The target was human ferredoxin-fold anticodon-binding domain-containing protein 1 (FDXACB1).

Target sequence: LYPPCYVHDVSFWIDQKKGFDELEFHTVARAVSQDTIISIQFLSRFQHPKTQQVSLCYRLTYQTCDKALTQQQVASMQSQFRKEIQQHLYVIPR

Starting antibody Fv, with each chain numbered sequentially: VH: QVQLVQSGAEVKKPGATVKISCKVSGYTFDIYYMHWVQQAPGKGLEWMGRVEPEDGETKYDPKFQGRVTITADTSTDTAYMELSSLRSEDTAVYYCARDYSPDISPMRYFDYWGQGTLVTVSS VL: DIVMTQSPDSLAVSLGERATINCKSSQSVLFNADNKNYLAWYQQKPGQPPKLLIYYASTRESGVPDRFSGSGSGTDFTLTISSLQAEDVAVYYCQQYYGHPTFGQGTKLEQL

Predicted structure:
């Protein structure tokens, strides 16, 4: 009865001086997807042993109540989301 | 040893502009964010915005966006807050405050504060 | 904005007794990536700037007496003064820093 659910992970290096604003991350996700991202789950933190750079990984779940989403539409939203977080949160997508 | 010393009290008329200074000593000014906080008489604390002294990047609370300008001069270790188009409700004590900034945190709590600057807006 | 609501607005406590101040946020202030609550407490005496007491909800700032403690998680937080001293008469503020900083309205602590 409901449209299919799509799951995509995003991982990125953070700017450790500026820090990572998790609330703004959620805000960007809602804005870019027009609330199609219904769940954001933190998965992992990794610190590179040589460079000490930190990366974070989150799982995004895309679903609507009243529209069919295609895999291509979700991929486009995911791509735009990756661009927006780089611009607004000073992260480098992996 | 860390000190944040603000400029003295000011009396302004509505529509005027005020610029408050905050001179720091006892730490490396360039690498810590400097924030400004408003406290109206008998009221709580309201965050206005902040500057990163090293590159001049700012963020402002929407309540003050368009009227506040926060700057830093790393050659004199001094931050400034300028508030324009003053109204009577801008009568308040204004504080500069340094954030404490560890590792991955978007850290915005304030370990050292200036003594405060009273701005009175009256006709 | 994350709205911070303190209770009570004012409190009177006898010297040597426990004082408890509550703070509630409109949404979680738990930063999942480091598993820390981004919540601070400040003490402010008349004519003085605020003084940092507690950060990360429960970590005491250097030089703060151990009678001050913080607890709680997510959206509900408590500042406790285990045995009130005369110098603890002040207004206390909670502040979240998970998003842009917002403060509670303050709790005035008085000596009964």
């Amino acid at each position: 009865l409901y449209p299919p659910c799509y799951v995509h992970d995003v991982s990125f290096w953070i700017d450790q001086k500026k820090g990572f604003d998790e609330l703004e991350f959620h805000t960007v996700a809602r804005a870019v997807s027009q609330d199609t991202i219904i769940s954001i789950q933190f998965l992992s933190r990794f610190q590179h042993p040589k460079t000490q750079q930190v990366s974070l990984c989150y799982r995004l779940t895309y679903q609507t109540c009243d529209k069919a989403l295609t895999q291509q539409q979700v991929a486009s939203m995911q791509s735009q989301f990756r661009k927006e977080i780089q611009q607004h949160l000073y992260v480098i997508p992996r | 040893q860390v000190q944040l010393v603000q400029s003295g009290a000011e009396v302004k008329k509505p529509g005027a502009t005020v610029k408050i200074s905050c001179k720091v000593s006892g730490y490396t000014f360039d690498i810590y964010y400097m924030h400004w906080v408003q406290q109206a008489p008998g009221k709580g604390l309201e965050w206005m915005g902040r500057v990163e002294p090293e590159d001049g990047e700012t963020k402002y609370d929407p309540k003050f966006q368009g009227r506040v300008t926060i700057t830093a001069d790393t050659s004199t270790d001094t931050a400034y807050m300028e508030l324009s188009s003053l109204r009577s409700e801008d009568t308040a004590v204004y504080y500069c405050a340094r954030d404490y900034s560890p590792d991955i945190s978007p850290m915005r709590y304030f370990d050292y504060w200036g003594q405060g600057t009273l701005v009175t807006v009256s006709s | 904005d994350i709205v911070m609501t303190q209770s009570p607005d004012s409190l009177a406590v006898s010297l040597g007794e426990r004082a408890t101040i509550n703070c509630k946020s409109s949404q979680s202030v738990l930063f999942n990536a480091d598993n820390k609550n981004y919540l601070a407490w400040y003490q402010q005496k008349p004519g003085q700037p605020p003084k940092l007491l507690i950060y990360y909800a429960s970590t005491r700032e250097s030089g703060v007496p151990d009678r001050f403690s913080g607890s709680g998680s997510g959206t509900d937080f408590t500042l406790t003064i285990s045995s009130l001293q005369a110098e603890d008469v002040a207004v206390y503020y909670c502040q979240q820093y998970y998003g842009h900083p917002t403060f509670g309205q303050g709790t005035k602590l008085e000596q009964l």

All structures and outcomes described here were computed, so they are plausible predictions that no measurement has verified.

## Mutant 1: heavy D55E, light A33S

Heavy Asp55 in CDR-H2 formed a salt bridge with target Lys18, and light Ala33 in CDR-L1 rested against target Phe42 and Leu56. At first pass, D55E with A33S seemed to hurt predicted binding badly, and the starting design stayed.

The mutant could not be placed reliably on the target. A longer acid may have fitted Lys18 poorly, or a hydroxyl may have been unwelcome on a hydrophobic patch, but neither substitution was tested alone.

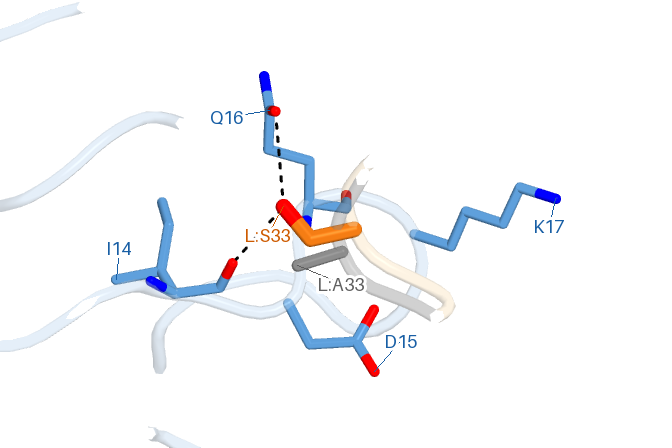
Light A33S near target Ile14, Asp15, Gln16 and Lys17 (blue), with the old binder overlaid on the new pose, the old side chain gray and the new one orange. Dashes in these pictures mark polar contacts in a single prediction; only those that persist from model to model count as bonds in the text.

## Mutant 2: light Q27V, light N32R

In CDR-L1, light Gln27 grazed target Leu23, while light Asn32 hydrogen-bonded to target Glu22 and lay against Phe42. Relative to the best design so far, Q27V with N32R gave a roughly equivalent predicted binder and was not kept.

Val27 made no lasting contact, Arg32 only brushed target Phe42, and nearby light-chain packing thinned. A new salt bridge between heavy Lys59 and target Asp21 may have offset these losses.

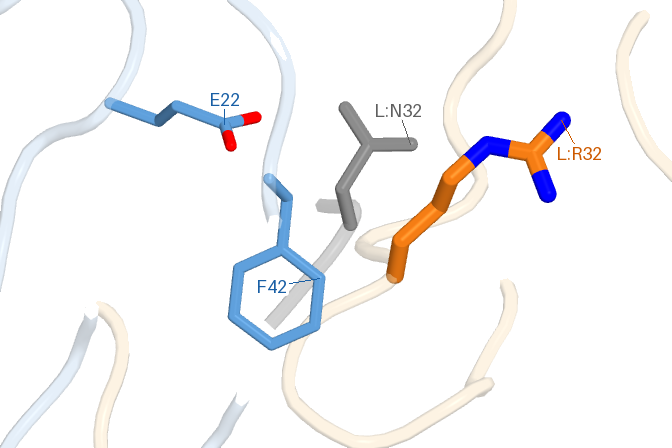
Light N32R with target Glu22 and Phe42.

## Mutant 3: heavy I104Y, light A33S

Heavy Ile104 in CDR-H3 nestled among target Ile14, Arg45 and Val54 and shared a backbone hydrogen bond with Phe20. Light Ala33 touched target Phe42 and Leu56. Between the best design so far and the I104Y, A33S mutant, the better predicted binder was by far the former.

No dependable pose emerged. Tyrosine may have been too bulky for the site, although A33S, shared with mutant 1, could explain both results.

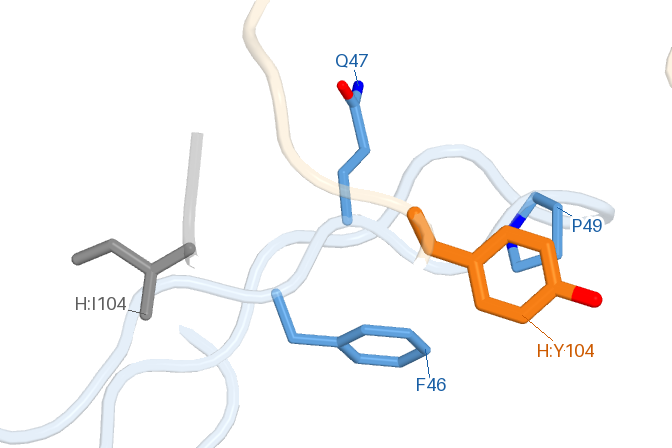
Heavy I104Y near target Phe46, Gln47 and Pro49, with the old binder overlaid on the new pose.

## Mutant 4: light N32H, light A33P

Light Asn32 and Ala33 together spanned target Glu22, Phe42 and Leu56. The predicted binding verdict on N32H with A33P was a large improvement, and both were carried forward.

His32 preserved the hydrogen bonds and packing of asparagine. Pro33 still covered target Phe42 and Leu56 and added a backbone hydrogen bond to Arg45. Proline may have stiffened the loop while offering a compact nonpolar surface, but the gain belonged to the pair.

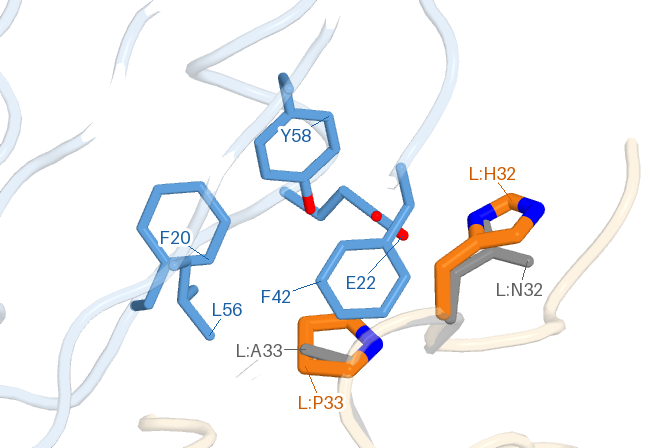
Light N32H and A33P with target Phe20, Glu22, Phe42, Leu56 and Tyr58.

## Mutant 5: heavy P106W

Heavy Pro106 in CDR-H3 lay along target Gly19, Phe20 and Asp21. On a quick reading, P106W seemed to help predicted binding, and it joined the best design so far.

Trp106 covered the same target residues and added a backbone-to-backbone hydrogen bond with Phe20 and a hydrogen bond to Asp21. Unlike proline, tryptophan has a backbone NH to donate, and this, with its broad ring, probably suited the target loop.

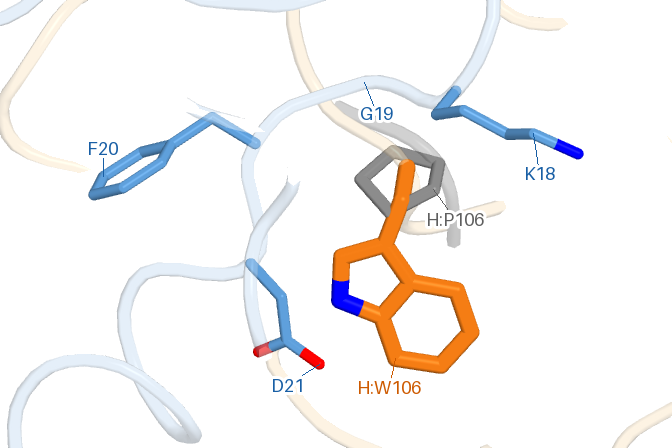
Heavy P106W with target Lys18, Gly19, Phe20 and Asp21.

## Mutant 6: heavy M107W

Heavy Met107, next along CDR-H3, had no stable contact with the target. Compared with the best design so far, M107W made an equivalent predicted binder, so methionine stayed.

Trp107 hydrogen-bonded to target Asp21, and the heavy chain gained packing against target Lys18 and Tyr90. However, heavy Ile104 lost its packing against target Arg45, so the changes may have cancelled out.

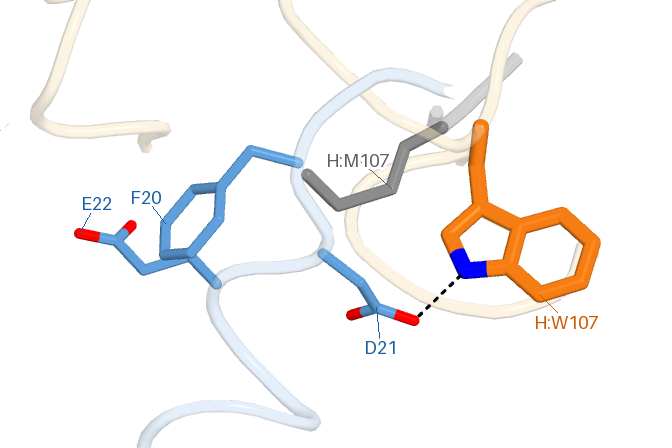
Heavy M107W with target Phe20, Asp21 and Glu22.

## Mutant 7: heavy Y33Q

Heavy Tyr33 in CDR-H1 only skimmed target Lys17 and Lys18. Of the best design so far and the Y33Q mutant, neither was predicted to bind better, and tyrosine remained.

Gln33 held no persistent contact, while heavy Glu57 settled against target Tyr90. The aromatic ring had probably contributed little.

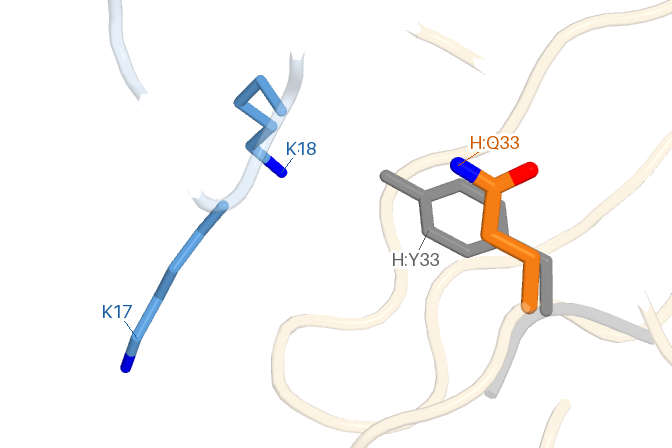
Heavy Y33Q with target Lys17 and Lys18.

## Mutant 8: heavy M107I

M107I put a branched side chain in place of the unengaged heavy Met107. The computed verdict was that binding held steady, and the substitution was set aside.

Ile107 did not engage the target either, which likely explained why the exchange mattered so little.

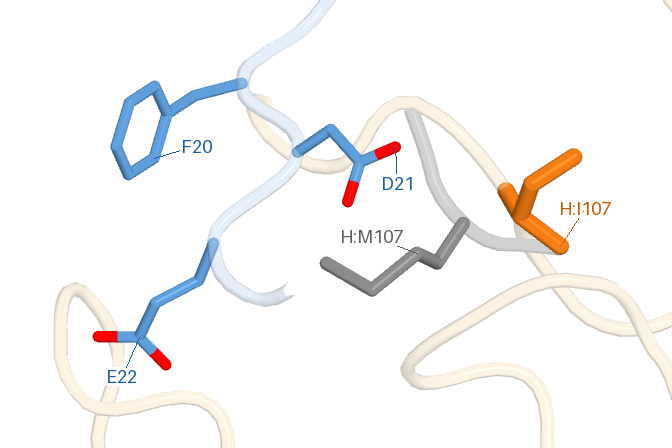
Heavy M107I with target Phe20, Asp21 and Glu22.

## Mutant 9: heavy M107Y

Heavy Met107, still without a regular partner, became tyrosine. A first look suggested that M107Y probably hurt predicted binding, and it was dropped.

Tyr107 found no stable contact, and neighbouring heavy Trp106 traded its packing against target Gly19 and Phe20 for Lys18. That shift may have been the cost. Bulk alone was an unlikely cause, since tryptophan had been tolerated here.

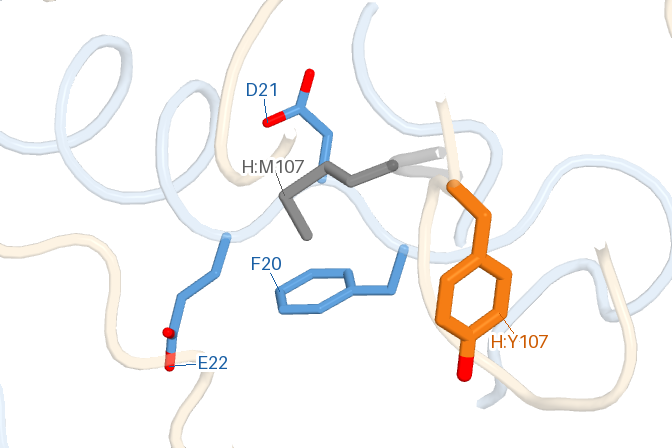
Heavy M107Y with target Phe20, Asp21 and Glu22.

## Mutant 10: heavy E52S, light P33W

Heavy Glu52 in CDR-H2 formed a salt bridge with target Lys18, and light Pro33 contacted target Phe42, Leu56 and Arg45. Relative to the best design so far, E52S with P33W made a far poorer predicted binder, and neither was kept.

The pose was too uncertain to read contacts from. Removing a charge beside the lysine, crowding the hydrophobic patch with tryptophan, or both could have been responsible.

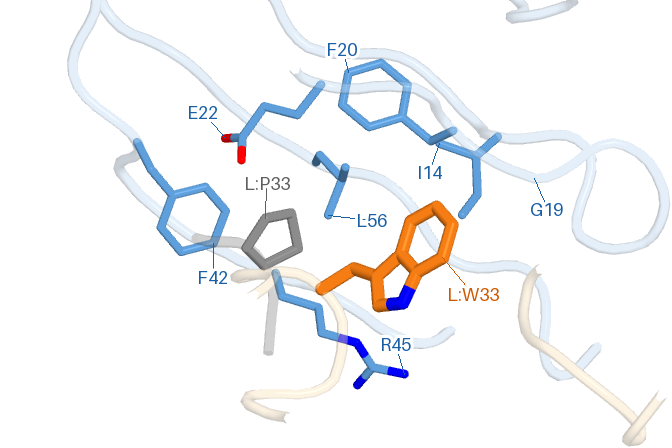
Light P33W with target residues including Phe20, Glu22, Phe42, Arg45 and Leu56.

## Mutant 11: heavy I31D, heavy E52D

Heavy Ile31 in CDR-H1 had no consistent contact, whereas heavy Glu52 paired with target Lys18. Of the best design so far and the I31D, E52D mutant, the better predicted binder was the mutant, so both substitutions were carried forward.

Asp52 formed salt bridges with both target Lys17 and Lys18. Asp31 lightly touched Lys17, and heavy Asp30 gained a backbone hydrogen bond to it. Extra negative charge and a shorter acid plausibly suited the lysine pair, though their contributions were not separated.

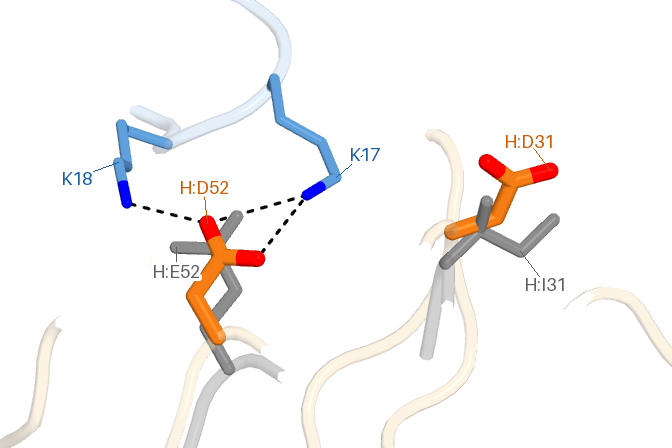
Heavy I31D and E52D with target Lys17 and Lys18.

## Mutant 12: light Y98R

Light Tyr98 in CDR-L3 hydrogen-bonded to target Glu22 and leaned on both it and Leu23. At a glance, Y98R seemed neutral for predicted binding, and it was not adopted.

Arg98 formed a salt bridge with target Glu22 and still lay against Leu23, apparently replacing one polar contact with another. Target Lys17 gained other heavy-chain contacts but lost its bridge to heavy Asp52.

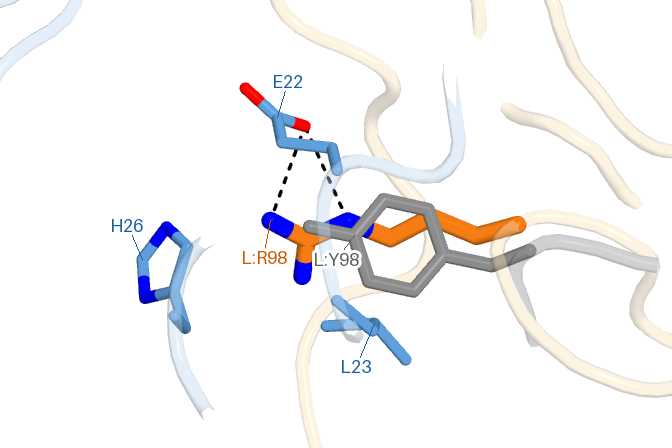
Light Y98R with target Glu22, Leu23 and His26.

## Mutant 13: light D34E

Light Asp34 in CDR-L1 just reached target Arg45. The verdict on D34E was essentially unchanged predicted binding, so aspartate stayed.

The longer Glu34 made a salt bridge with Arg45. Heavy Ile104 also picked up target Leu56, while light Ile2 lost target Leu23. Pairing charges means giving up some of their surrounding water, which may explain why the bridge brought no net gain.

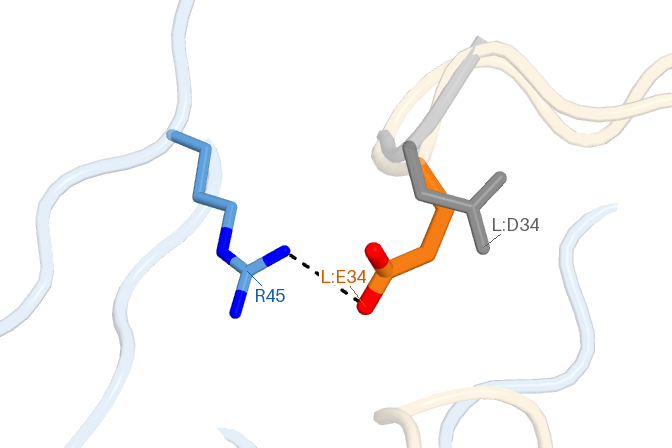
Light D34E with target Arg45.

## Mutant 14: heavy D103L, light P33Y

Heavy Asp103 in CDR-H3, originally paired with target Arg45, by now only grazed Gln16. Light Pro33 sat against target Phe42 and Leu56. Against the best design so far, D103L with P33Y gave a much poorer predicted binder and was discarded.

No trustworthy pose was available to explain this. As in mutant 10, a large aromatic residue at light position 33 may not have fitted, but the lost acid could also have mattered.

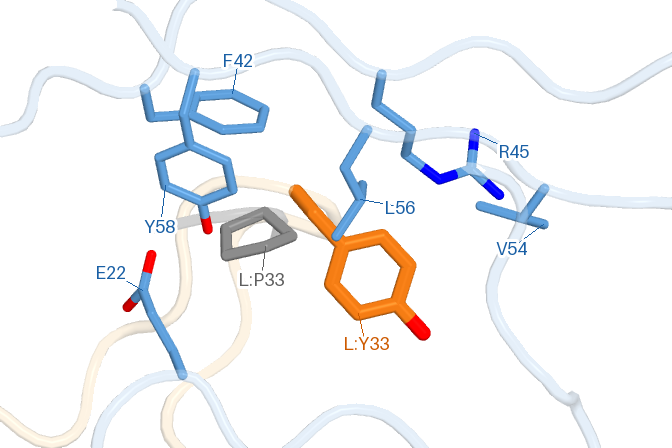
Light P33Y with target Glu22, Phe42, Arg45, Val54, Leu56 and Tyr58.

## The resulting design

The best design overall was mutant 11, carrying heavy I31D, E52D and P106W with light N32H and A33P. It had a confidently modelled interface and was predicted to bind far better than the start.

Final sequence: VH: QVQLVQSGAEVKKPGATVKISCKVSGYTFDDYYMHWVQQAPGKGLEWMGRVDPEDGETKYDPKFQGRVTITADTSTDTAYMELSSLRSEDTAVYYCARDYSPDISWMRYFDYWGQGTLVTVSS VL: DIVMTQSPDSLAVSLGERATINCKSSQSVLFHPDNKNYLAWYQQKPGQPPKLLIYYASTRESGVPDRFSGSGSGTDFTLTISSLQAEDVAVYYCQQYYGHPTFGQGTKLEQL

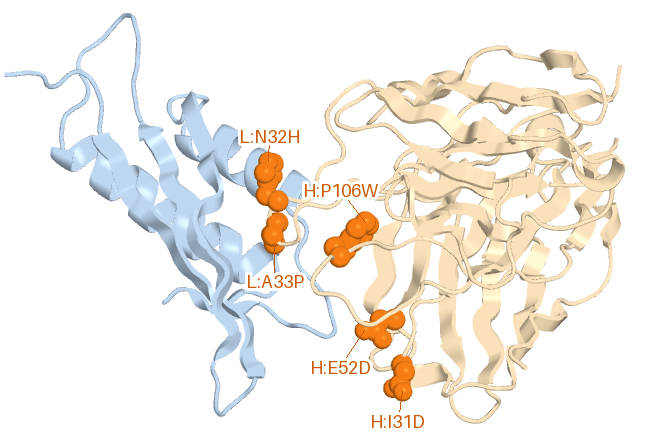
The final complex, with the target pale blue, the binder pale orange and side chains that differ from the start as orange spheres.

The predictions favored an acidic cluster around target Lys17 and Lys18, supplied by heavy Asp52, Glu54, Asp55 and Glu57, with Asp31 nearby. In CDR-H3 they favored aliphatic heavy Ile104 against target Ile14, Arg45 and Val54, and aromatic heavy Trp106 along target Gly19 to Asp21, both bonding to the backbone of Phe20.

On the light chain, they favored hydrogen-bonding His32 at target Glu22, together with compact, nonpolar Pro33 against target Phe42 and Leu56. Light Phe31 and Tyr98 also surrounded Glu22, with arginine serving about as well at position 98.

The changes to avoid were serine or a large aromatic at light position 33, although each was only tested alongside a heavy-chain substitution, and probably tyrosine at heavy position 107. Extra polar contacts from heavy position 107 or light position 34 offered no predicted advantage.